Side-chain edits in a nanobody directed at a VapC family toxin

An arginine in a loop, followed by two serines and a glycine, marked the modelled binding site on the target, a bacterial VapC family toxin from a type II toxin-antitoxin system. The binder was a 114-residue nanobody. All structures and binding outcomes described here were computed, and none was measured.

Target sequence: MSNELLVDTNILVYAIDEDSQFYATSRSVLQKKDKTLFTTSKNITEFLTVMTRSSGYGLSTETALNLLQKLIQQLEIIYPTPDSLATFLELVASYQPSGLKLHDFEIISIALANGICDIATFNQKDFQTITEITLFEL

Starting nanobody: DVQLQESGGGLVQAGGSLRLSCAASGSLDDMRFVGWWRQAPGKEREFVARIDEPGEIKLADSVKGRFTISIDSAENTLALQMNRLKPEDTAVYYCFADPDDEYWGQGTQVTVSS

Predicted structure:
């Protein structure tokens, strides 16, 4: 099976939140030695948004960047490409997501364009119907 | 844009209970955060409670054990059950939703008399 794993934003968020019920699981994902771990530039933007927004963690930009830098040492970052856009449009045509769910499909399209189909996320119900990916068991 | 409408505020005696509701124009299950803040007269807004997208709940220390936050997915409403209310809980309570930007309701007054 693939040793490449895409790490979704909520894994990153809970990995820095010692009070979260998901903290230990998230840390375990990030410490897996048998996996090459990836995240997208979109996930990084989402992480910083959650860290700095008052409805989220309300941290300073400086503090959020320091936390991010520690997390990304363990991750390879992948980016949108013309191929990922083509994949995104095919997925949108097939699944017809609406509104905020489009962000999830953008992340998936970047992963798929890089040959990564194994996704670690706590938001499994939104992803479970997507046949192109495999949800990593948390 | 997300539109939010609070209801359920009112006057209640200390020790009593009140249930606030918030109706949203977008699916609450898809928001990064949904929750409640409050503002007492002459004070800054303070965090009360939130639910994030995977469902983790955070509560302010001042309300832990007394307040419960939940989403009714069938009605697409956010609720705040407030028990054992104290005069210091008197405030305007604001619903918020955070899909990709922060949206706030107009607020509902809660007044706790001794």

Residues were numbered sequentially along each chain, not by an antibody convention. Initially, the binder's CDR3, F33 and W37 met the target loop from R53 to G56, while CDR2 covered a patch around target Y14. Each round was compared with the baseline, meaning the best design up to that point.

Round 1 combined D52S, P54L and E56A in CDR2. Binder D52 had hydrogen-bonded to target Y14, P54 had rested against target N10 and F122, and E56 had contacted target Y14, S20, Q21 and F22. The variant was predicted to bind far worse than the baseline and was dropped. It had no reliable pose, perhaps because several hydrogen bonds were disturbed at once.

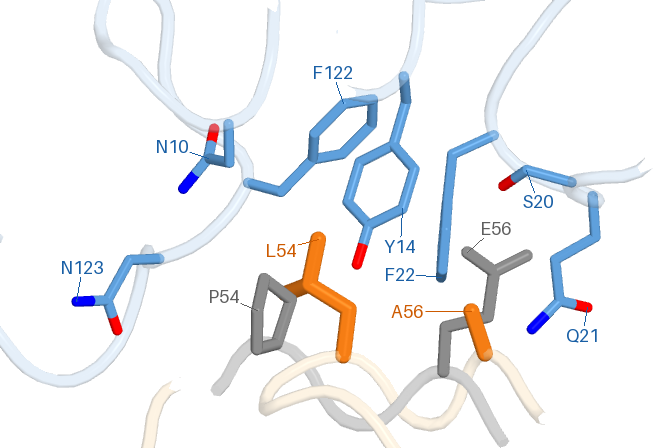
Binder edits E56A and P54L are shown with old side chains in gray, new ones in orange, and target residues including N10, Y14 and F122 in blue. Each close-up shows one of several predicted models, with close polar atoms joined by dashes; the description keeps to bonds found in a majority of the models.

Round 2 made D101E in CDR3, where the aspartate had only grazed target R53. The edit left the predicted grip about the same and was not kept. Glutamate also just brushed R53, suggesting a peripheral position.

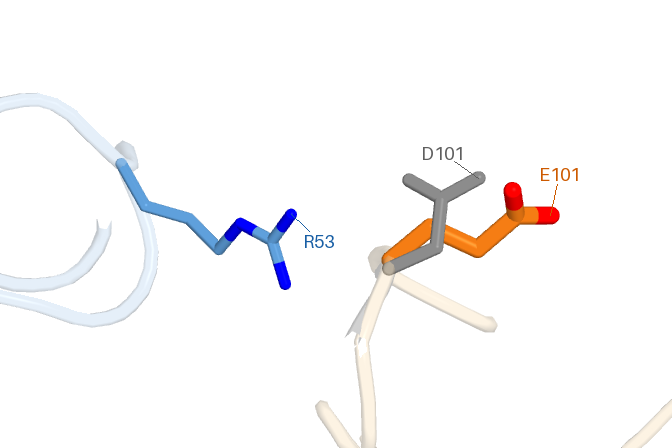
Binder edit D101E is shown beside target R53.

Round 3 made R50E in CDR2, where the arginine had lain against target G56 and hydrogen-bonded to its backbone. The modelled complex was weaker, and the baseline stood. E50 formed a salt bridge with target R53, while binder F33 shifted from target V50 and S55 onto R53. The new pairing apparently could not repay this rearrangement and the loss of a hydrogen-bond donor.

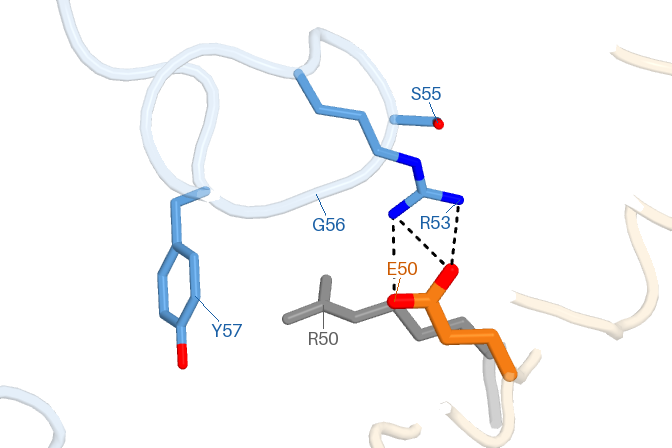
Binder edit R50E is shown with target R53, S55, G56 and Y57.

Round 4 paired R32L in CDR1 with D98S in CDR3. Binder R32 had sat near the like charge of target R53, while D98 had salt-bridged that arginine and hydrogen-bonded to target S55. Against the baseline, the pair lost heavily on predicted binding and was discarded. No dependable pose emerged to show why.

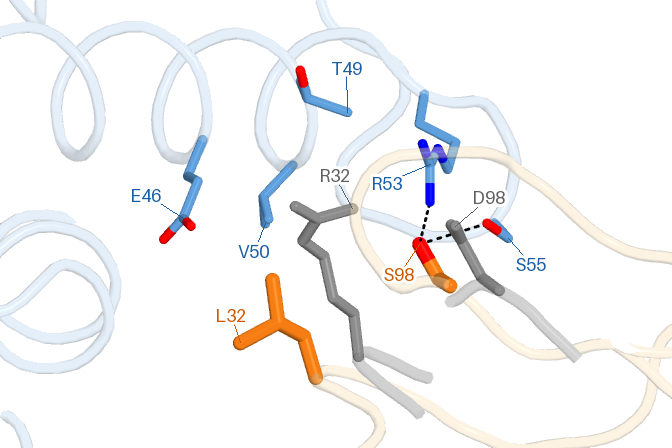
Binder edits D98S and R32L are shown near target V50, R53 and S55.

Round 5 introduced D30F in CDR1 with D52G and E53D. Binder D30 had skimmed target L100 and K101, D52 had bonded to target Y14, and E53 to target N123. The variant looked like a much poorer binder in the prediction and was set aside. It could not be placed with confidence, though glycine would have removed the Y14 bond and might have loosened CDR2.

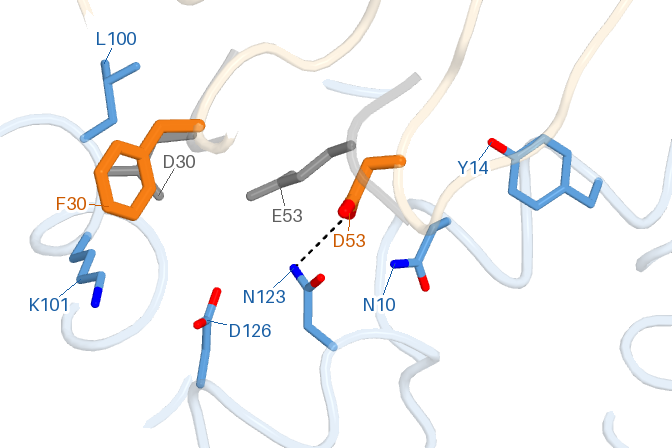
Binder edits E53D and D30F are shown with target L100, K101, N123 and D126.

Round 6 combined F33W, E56S and D98F. Binder F33, in CDR1, had leaned on target V50, S55 and G56, E56 had bonded to target S20 and Q21, and D98 to target R53 and S55. Grafting these edits onto the baseline greatly loosened its predicted grip, so none was retained. The pose was uncertain, leaving crowding by larger rings and lost polar contacts as possible causes.

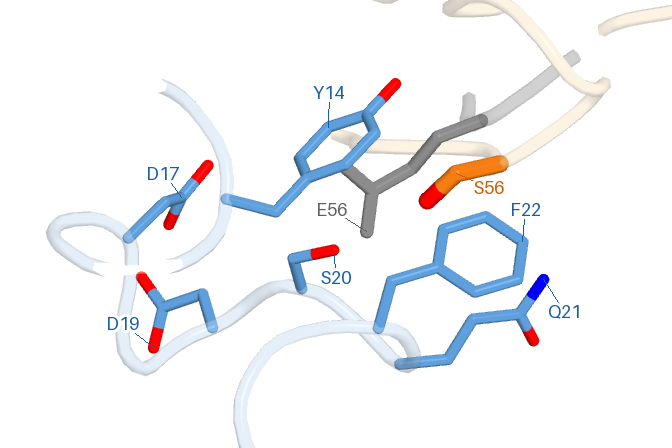
Binder edit E56S is shown with target Y14, S20, Q21 and F22.

Round 7 brought together R50Y, D98S and D101W. Binder R50 had engaged the backbone of target G56, D98 had paired with target R53, and D101 had scarcely reached it. The computed complex was far weaker, and the baseline remained. No trustworthy pose was found; losing two polar anchors together may have been responsible.

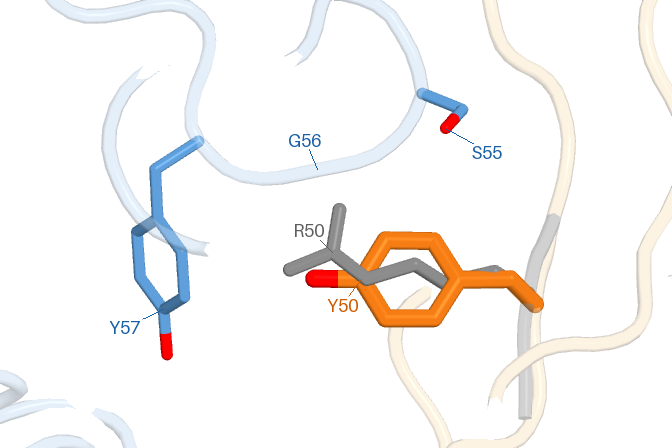
Binder edit R50Y is shown with target S55, G56 and Y57.

Round 8 made E56D alone. The binder glutamate had packed against target Y14, S20 and F22 and hydrogen-bonded to S20 and the Q21 backbone, close to the like charge of D17. Against the baseline, E56D won on predicted binding and was carried forward. Aspartate kept all those contacts, while binder D52 gained packing against target Y14, and binder D100 against target L100. The shorter side chain probably let the surfaces settle closer.

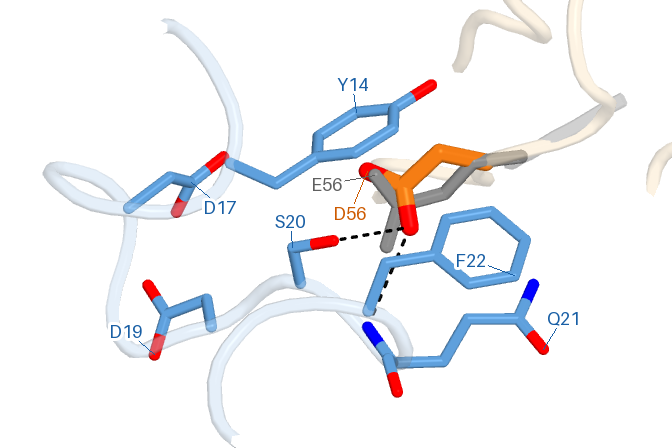
Binder edit E56D is shown with target Y14, D17, S20, Q21 and F22.

Round 9 combined R32K, P54F and P99S. Binder R32 had been near target R53, P54 had touched target N10, Y14 and F122, and P99 in CDR3 had grazed target L100. The variant was predicted to bind better and became the baseline. F54 kept the proline's contacts and added target N123, S99 made a backbone hydrogen bond to target R53, and K32 had no lasting contact. Fuller aromatic packing, the added bond and reduced repulsion could each have contributed.

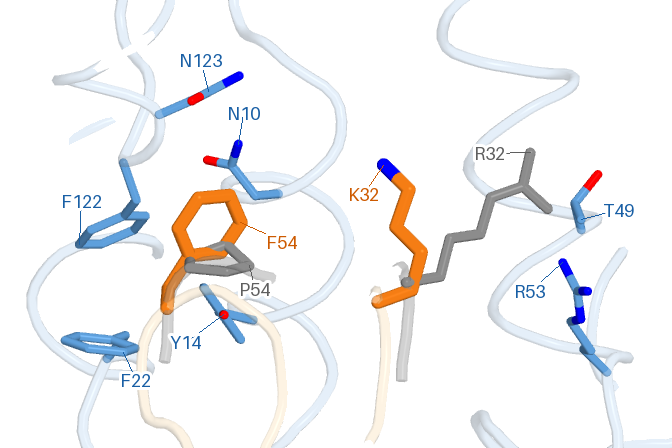
Binder edits P54F and R32K are shown with target N10, Y14, R53, F122 and N123.

Round 10 paired D56E with D100Y. Binder D56 had contacted target Y14 and S20 through F22, while D100 in CDR3 had touched target L100 and made a backbone bond to target R53. The edits loosened the predicted grip and were dropped. Y100 added a hydrogen bond to target E46 and packing against target H103, but E56 lacked the Y14 contact. Given round 8, the longer acid was a plausible cause, despite the tyrosine's added contacts.

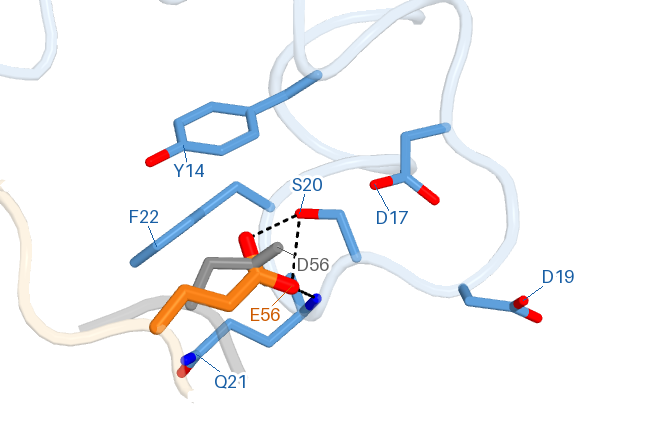
Binder edit D56E is shown with target Y14, D17, S20, Q21 and F22.

Round 11 introduced D52V, D56L and D98H, replacing binder aspartates that had bonded to target Y14, S20 and R53, respectively. The modelled complex was much weaker, and the edits were discarded. No reliable pose remained, possibly because valine and leucine side chains could not supply the CDR2 hydrogen bonds.

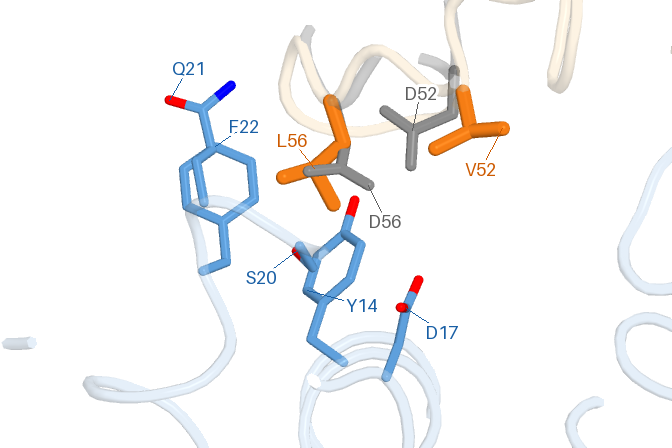
Binder edits D56L and D52V, laid onto the earlier design's pose, are shown with target Y14, S20 and F22.

Round 12 paired F33Y with D98L. Binder F33 had lain against target S55 and G56, and D98 had bonded to target R53 and S55. The pair beat the baseline on predicted binding, and both edits were kept. Y33 preserved the ring's contacts, while L98 packed against R53 without a salt bridge, and binder S99, D100 and E102 lost hydrogen bonds to the same target loop. These contacts did not readily explain the gain, although leucine may have suited the arginine's aliphatic stem.

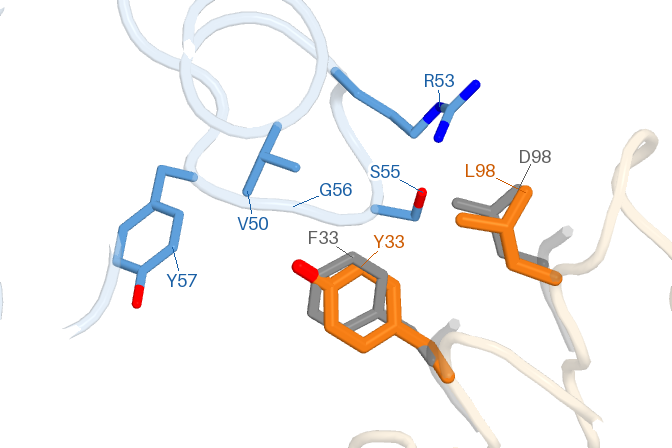
Binder edits F33Y and D98L are shown with target R53, S55 and G56.

Round 13 combined F54S, K58H and L98K. Binder F54 had covered the patch around target Y14, K58 in CDR2 had salt-bridged target D17 and touched target Y57, and L98 had rested on target R53. The variant was predicted to be a far worse binder and was rejected. Its pose was unresolved, but lost packing, a lost salt bridge and a positive charge beside R53 were all plausible costs.

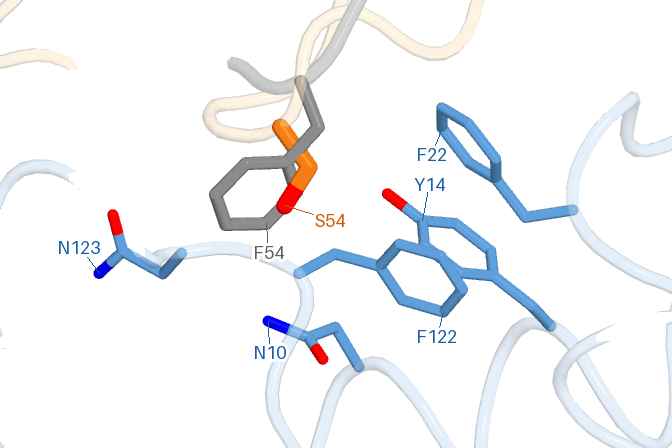
Binder edit F54S is shown with target N10, Y14, F122 and N123.

Round 14 paired K58H with L98H, changing the binder's partners for target D17 and R53, respectively. The edits sharply weakened the predicted grip and were not kept. H58 hardly reached D17, H98 packed against and hydrogen-bonded to R53, and binder Y33 came away from target S55 and G56. Histidine, shorter than lysine and mostly neutral, probably replaced it poorly, though neither edit was tested alone.

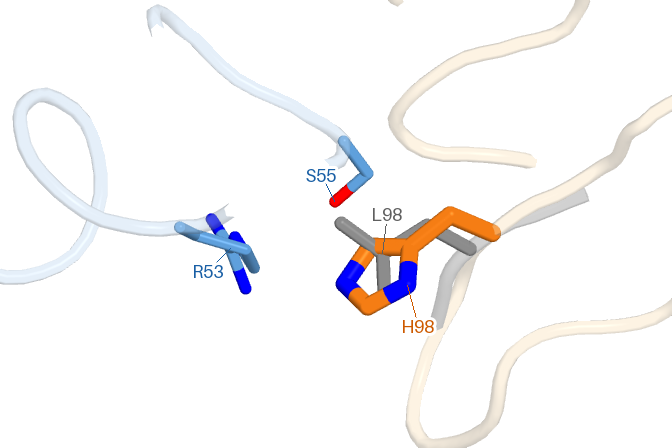
Binder edit L98H is shown with target R53 and S55.

Round 15 made Y33F and D52E. Binder Y33 had packed against target S55 and G56, and D52 had bonded to target Y14. The computed complex was weaker, so the baseline stood. F33 only skimmed the loop, and although E52 kept the hydrogen bond, binder F54 moved off target Y14 and gained target F22. Either the missing hydroxyl or the longer acid could have unsettled the packing.

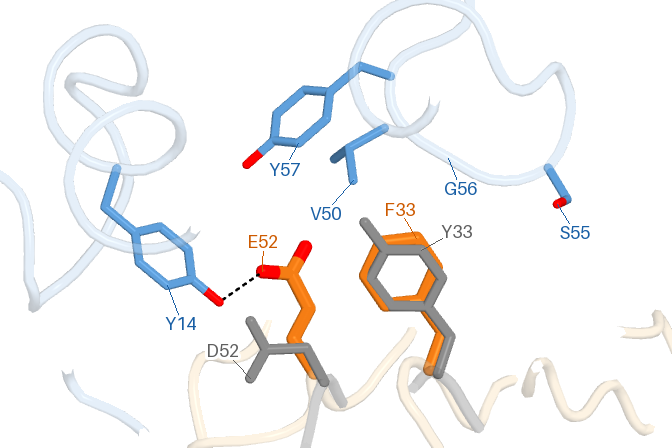
Binder edits Y33F and D52E are shown with target Y14, S55 and G56.

Round 16 made S99I, where the binder serine had only marginal contact with target L100. Against the baseline, it roughly tied on predicted binding and was not adopted. Isoleucine likewise just grazed L100, so its hydrophobic bulk probably went unused.

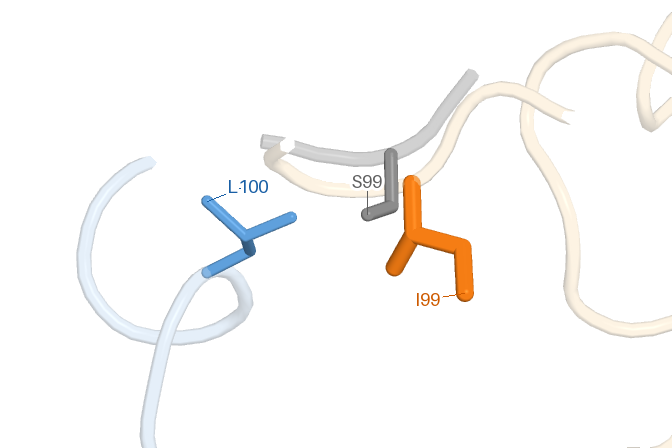
Binder edit S99I is shown beside target L100.

The best design overall came from round 12. It carried R32K, F33Y, P54F, E56D, D98L and P99S, had a confidently modelled interface, and was predicted to bind far better than the starting nanobody.

Final nanobody: DVQLQESGGGLVQAGGSLRLSCAASGSLDDMKYVGWWRQAPGKEREFVARIDEFGDIKLADSVKGRFTISIDSAENTLALQMNRLKPEDTAVYYCFALSDDEYWGQGTQVTVSS

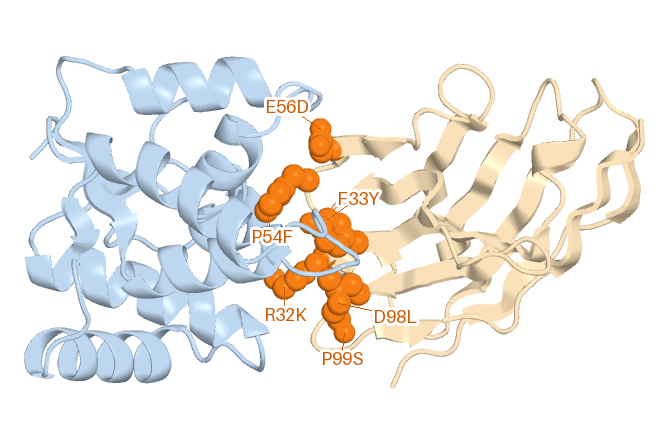
The whole final complex is shown with the target in pale blue, the binder in pale orange, and side chains that differ from the start as orange spheres.

On the patch around target Y14, the predictions favored a binder with an aromatic ring at position 54 between short, hydrogen-bonding acids at 52 and 56, with lysine at 58 to pair with target D17. Along the target loop from R53 to G56, they favored binder arginine at 50 for backbone hydrogen bonds, tyrosine at 33 and leucine at 98 for packing, and the unedited rings of W37 and F96 alongside. Among the gains, only aspartate at 56 was established by a single edit. The predictions disfavored charge reversal at binder position 50 and combinations that removed the CDR2 acids or K58, or placed serine, phenylalanine, histidine or lysine at 98. Single edits at the peripheral binder positions 99 and 101 made little predicted difference.